# Design review: a minibinder against a KY-like domain protein

The target is a KY-like immunoglobulin-like domain-containing protein from Chelicerata.

Target sequence: MGNIKLANIRVKRIHGFAKGFDYRPGHQFHPGEDITHAWNAVFIFGAWRLIDVTWGTGYTDHTGKFQRKLNEHFFLTDPEVLIWTHFPYCEMESNYSRWQLLDKPLKLDEFNALPKVTPFFFEYNLRIRSRPQNPVVFRFQTELKLTAHKPTRYKYKLYSVEDRENGALNNYVFCQLKEDRLLGSFAICPPTEGMYYFKVYARPEWQMYEDTTLKNVAIFLLECLKAKKHINPYPLHDVPWGPGQSFFDFKMKLINQVGPVIVTWGGKRKLTVETASVMLITQQLFDSNGKEMDTRGIISREDSDTRISFTITPPRIGYYKFLIFGIPKPKLKGKWRLPLLASFLIDCKLTKNPSDDDPYNSNNKKDTKKKKMRIPTVR

Starting binder sequence: MEIFTKSNWKEQLEEAMQEGAEKNGWTDDQLWDAAGKIIDVYQNAEDDDEYRLDPTEDGLKITKL

In silico complex, binder last:
Amino acid sequence: MGNIKLANIRVKRIHGFAKGFDYRPGHQFHPGEDITHAWNAVFIFGAWRLIDVTWGTGYTDHTGKFQRKLNEHFFLTDPEVLIWTHFPYCEMESNYSRWQLLDKPLKLDEFNALPKVTPFFFEYNLRIRSRPQNPVVFRFQTELKLTAHKPTRYKYKLYSVEDRENGALNNYVFCQLKEDRLLGSFAICPPTEGMYYFKVYARPEWQMYEDTTLKNVAIFLLECLKAKKHINPYPLHDVPWGPGQSFFDFKMKLINQVGPVIVTWGGKRKLTVETASVMLITQQLFDSNGKEMDTRGIISREDSDTRISFTITPPRIGYYKFLIFGIPKPKLKGKWRLPLLASFLIDCKLTKNPSDDDPYNSNNKKDTKKKKMRIPTVR
Amino acid sequence: MEIFTKSNWKEQLEEAMQEGAEKNGWTDDQLWDAAGKIIDVYQNAEDDDEYRLDPTEDGLKITKL
């Protein structure tokens, strides 16, 4: 019958560890440590459901002041979501892990291994595909992967735990989208040994019409045990490399390029893009230091009704950032925009100047040593 | 109405196009032509070149300063 008495709702008070305001990424909770939080399970609608009234009605900001704000994330939350921040722990009660309400309860070490995430992480249906670690411990380089149900825009920041004020180390991160733009891949190669924060910001592409601000979804603590001896940092870039959302919205396709890295070998490198209609296109080129370069003499373009071909001849060995902007013929409603279509990393392995790369230009002697040049596969 | 340079080219392009659309009632062809003219200026400008973009009822007027 539909007449349920609210005064008879069964309630369990749950005690345990929580990743709240004072939680620092990488902190490890241990058996016998003082518990930090309490919340509830309630028996309603034929099942136990989880609720955190304290976190659901406000939060303490970074200055220590309480801010009153309703956060529905903490009311009847999916047990697989709440476990990321709330770990039931009680030494006095047997089988206390049952209060996780999971078919396969996490162990404390597994809870500790989960990175710090925000409610936006779950709201945007993000998942971490990388093996969970906290901190993420690695030598030389690591790769973090986030998946989403729908195309998602990312930004990110890498910075040293001990030297936050010298700004972002994004030159040591390569972000790209894979699997039809549903997988965000972050390759991270820090310049020195030590501890780093890697912050990820995101927003679903379908939400960008209201507000372009990306929300912090995750914070990773990274421990680099040994840095690479020779690192060639990327041009500064805090969004994914490769074709962006507008590229796909305009039905554009890469014809002779796979992935966001254009490798050149001293000759002309042609990039061809198929278009659904005539496009108005322009480009920018930046060197590895972020200085904009004059593209005349380096990048030429041939356009047709259905194709745009760029011919690229970089003047020096190293990295470049190549940006393409454009639209099809405009149909005006709202604010006029010239969107970024794609961001390519150009990796110039050789130049047209043979004296820099020619093994026979040694002024000391003839060198007949076979030197196999590793030519990376273009993807 | 800011002065157009290579460093602010995209913002100034978008502002000029918006003014042409809203204030001057440009047609789709006028919008297309104006955007193309600004892009041509950008692609051929030196770093310290300055231009004024003037949307009019007849299209975009560009003056090098």

All structures and binding effects here are computed, and would need experiments to confirm them.

(1) I39Y changes a residue on the binder's second helix that rests against target L280 and T282. This mutant is predicted to bind far less tightly than the starting design, which remains the baseline. No reliable bound structure emerges, so any reason is tentative: a large ring with a polar hydroxyl may not fit where isoleucine sits.

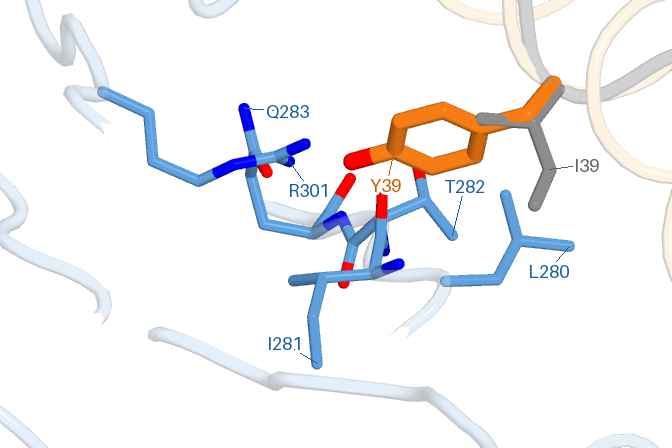
I39Y laid onto the earlier design's pose, with the old side chain in gray, the new one in orange, and target L280, I281, T282, Q283 and R301 in blue. Only one of the repeated predictions is pictured each time, with dashes for its possible hydrogen bonds; the discussion ignores those that don't recur across predictions.

(2) Q43R replaces a second-helix glutamine that hydrogen-bonds to target T282 and the backbone of Q283. The computed effect on binding is about neutral, and the baseline keeps Q43. The arginine loses those bonds and only grazes target T282, Q283, T295 and R296, which suggests that the bonds add little net stability.

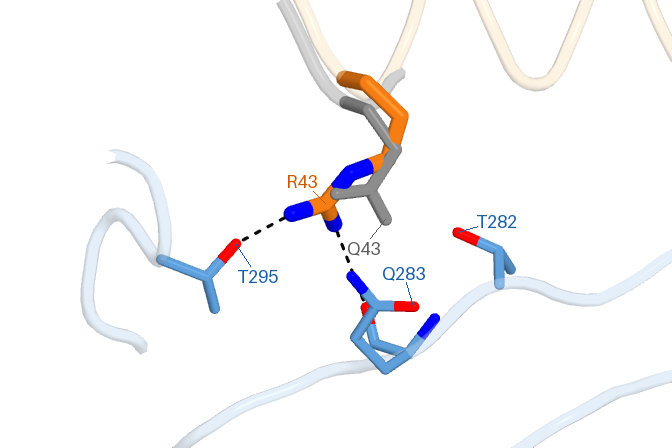
Q43R beside target T282, Q283 and T295.

(3) G36M adds a side chain to the second helix, where glycine only just reaches target L280. Against the target, this form is predicted to perform worse than the baseline, and it is dropped. Its placement on the target is uncertain. The helix may lie too close to the target strand here to leave room for methionine.

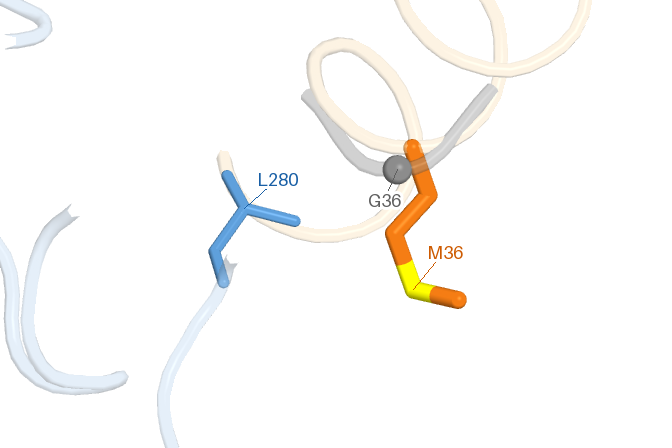
G36M beside target L280.

(4) D28W alters a residue early in the second helix that lightly brushes target P330, K331 and L332. With this mutation, predicted binding goes down, so D28 stays. There is no dependable pose to explain the loss. Aspartate often stabilizes the start of a helix, and tryptophan may give up that benefit without finding a pocket.

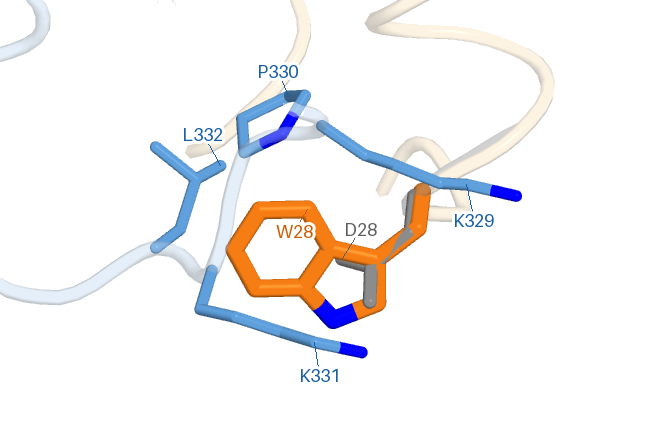
D28W laid onto the earlier design's pose, with target K329, P330, K331 and L332.

(5) Consider Q18E, on the first helix, where glutamine lies against target K335 and hydrogen-bonds to the backbone of W336. It leaves modelled binding about where it is, and is not adopted. The glutamate loses the bond and only skims K335, while binder L13 loses its contact with target L338. Attraction to this positively charged target loop might offset the losses, or they may simply be cheap.

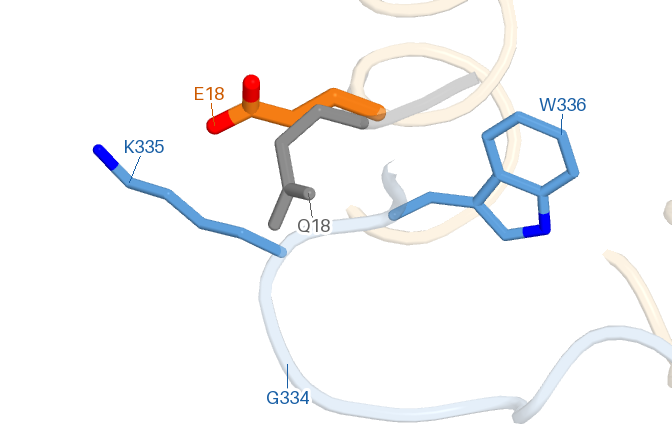
Q18E beside target G334, K335 and W336.

(6) I39L swaps the isoleucine lying against target L280 and T282 for its isomer. The mutant is predicted to bind more tightly and becomes the baseline. Leucine sits against T282 and gains no new partner, so the contacts alone do not explain the improvement. Leucine generally suits a helix better than beta-branched isoleucine does, and it may steady this one while keeping the same nonpolar volume.

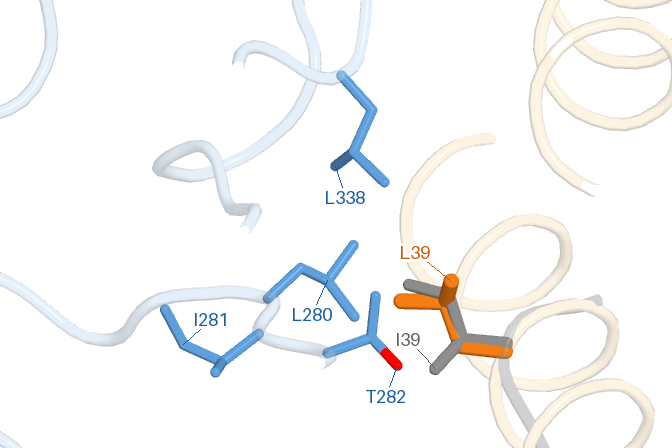
I39L beside target L280, I281, T282 and L338.

(7) A35M lengthens a second-helix residue that touches target W336. The predicted effect is roughly neutral against the I39L baseline, so A35 is retained. Methionine reaches target L280, I327 and L338 in place of W336, and binder Q18 loses its bond to the W336 backbone. The gains and losses plausibly cancel.

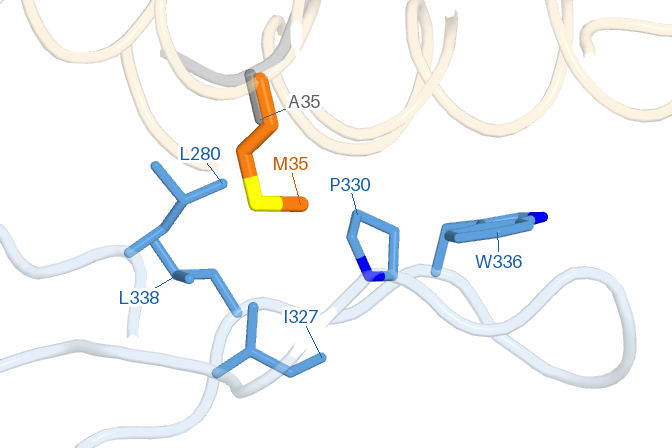
A35M among target L280, I327, P330, W336 and L338.

(8) M17A shortens a first-helix residue that also leans on target W336. This form performs better than the baseline in the predictions, and M17A is carried forward with I39L. Alanine still touches W336 and binder L31 now joins it, although binder Q18 loses its bond to that residue's backbone. A smaller side chain probably lets the target's tryptophan settle more closely against both helices.

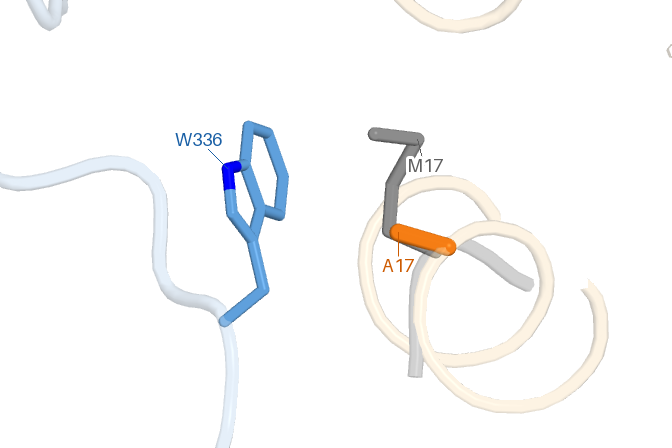
M17A beside target W336.

(9) E14V replaces a first-helix glutamate that contacts target W336 and R337 and hydrogen-bonds to the backbone of L338. If you make this mutation, predicted binding falls sharply, so the baseline stands. The binder adopts a different pose, with V14 against target T57 and L70. Valine's side chain can neither form the hydrogen bond nor complement the charge of R337, so the original site likely loses an anchor.

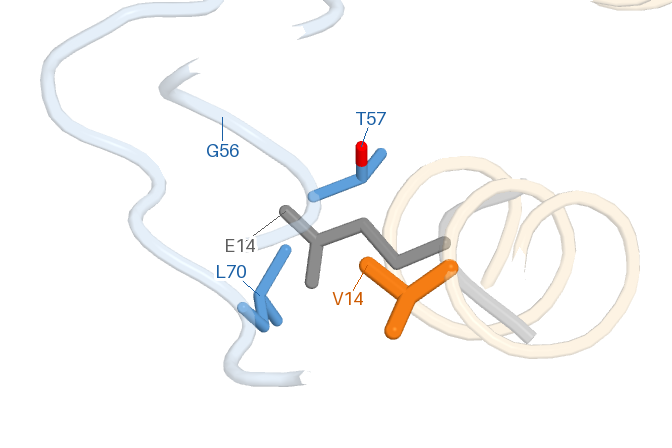
E14V with the old binder laid onto the new pose, showing target G56, T57 and L70.

(10) Next comes L39A, which trims a leucine that contacts both target L280 and T282 in the current baseline. It greatly worsens computed binding, and L39 stays. The mutant has no trustworthy bound arrangement. A lone methyl group presumably leaves a gap against the target strand. Together with I39Y, this suggests that the position tolerates only a narrow range of sizes.

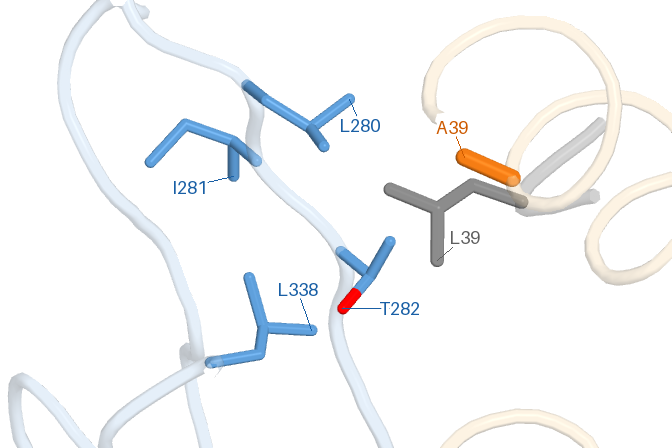
L39A beside target L280, I281, T282 and L338.

(11) Q18N shortens a glutamine that by now makes only glancing contact with target G334, K335 and W336. The mutant is expected to bind more tightly than the baseline, and Q18N joins I39L and M17A. Asparagine nestles against W336 and restores the hydrogen bond to its backbone, while binder L13 gains a contact with target L338 and binder K10 loses one. The shorter amide seems to fit the loop better alongside A17. Since earlier mutants lose this bond without a net penalty, the packing may matter as much as the bond.

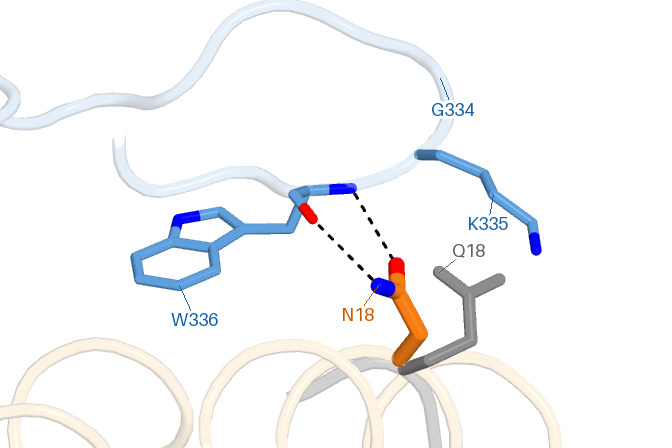
Q18N beside target G334, K335 and W336.

(12) L39F puts an aromatic ring in place of the leucine resting on target L280 and T282. The modelled effect is unfavorable for binding, and the baseline is unchanged. Phenylalanine keeps both partners and adds target I281 and L338. Binder K10 regains its packing against L338, but binder L13 and A35 lose theirs against L338 and W336, respectively. The ring likely makes room for itself at the expense of the grip on the target loop.

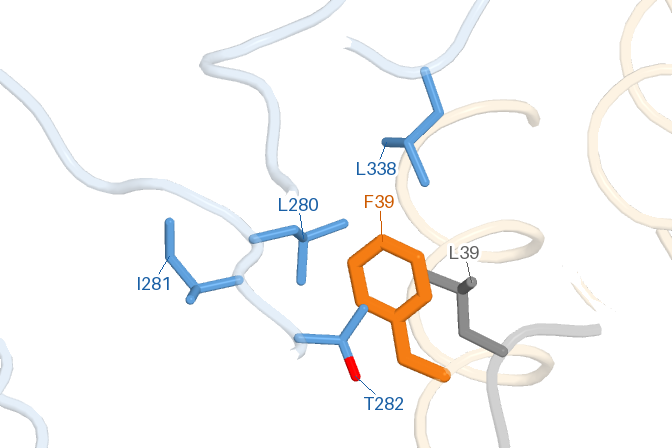
L39F beside target L280, I281, T282 and L338.

(13) K6M removes the charge from a binder loop residue that is only marginally in contact with target E292 and D294. This form is predicted to perform far worse than the baseline, so K6 is kept. No convincing pose results, and such faint contacts do not account for so large a loss. Lysine may attract the two acidic residues from a distance, perhaps also offsetting repulsion between binder E46 and target D294.

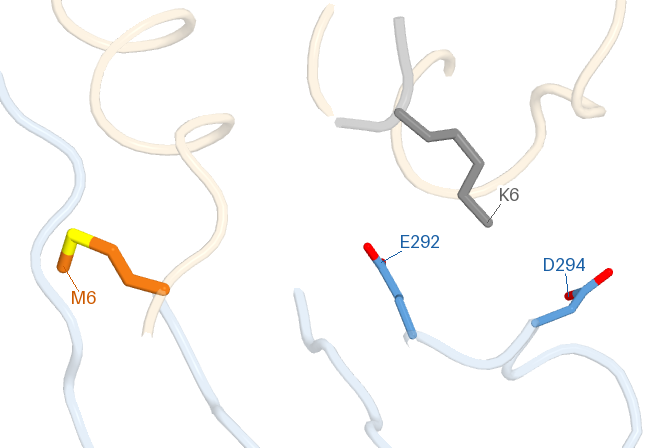
K6M laid onto the earlier design's pose, with target E292 and D294.

The best design overall combines M17A, Q18N and I39L. It is predicted to bind far better than the starting design, and its interface is modelled with confidence.

Final binder sequence: MEIFTKSNWKEQLEEAANEGAEKNGWTDDQLWDAAGKILDVYQNAEDDDEYRLDPTEDGLKITKL

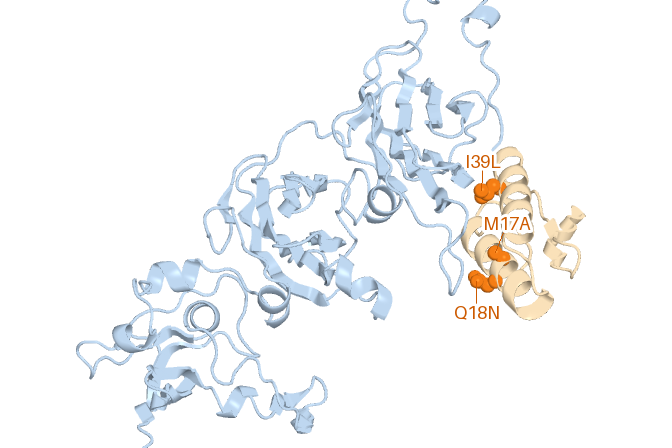
The whole final complex, with the target in pale blue, the binder in pale orange, and the side chains changed by M17A, Q18N and I39L as orange spheres.

The predictions favor a binder that holds the target loop from W336 to L338 while covering the strand around L280 and T282. Binder L13, E14, A17, N18, L31 and A35 surround target W336. Here the preferred choices are a small side chain at 17, a short amide at 18, and a glutamate at 14 that can bond to the backbone of target L338. Against the strand, binder position 39 favors a medium-sized aliphatic residue, with leucine the best of those tried, and position 36 does better with glycine than with methionine.

Other contacts persist from the start but are untested by mutation. Binder W9 covers target T282, Q284, F325 and L338, and binder W32 covers target V278 to L280 and K329. Binder Y42 hydrogen-bonds to target Q284 and E292, while binder D29 and E46 form salt bridges with target K329 and R296, respectively.

On the binder, the predictions argue against aromatic rings or alanine at 39, valine at 14, tryptophan at 28, and trading the lysine at 6 for methionine. Q43R and A35M are tolerated but bring no predicted gain. Overall, the modelled site favors a close fit over added bulk, even when a larger side chain reaches more of the target.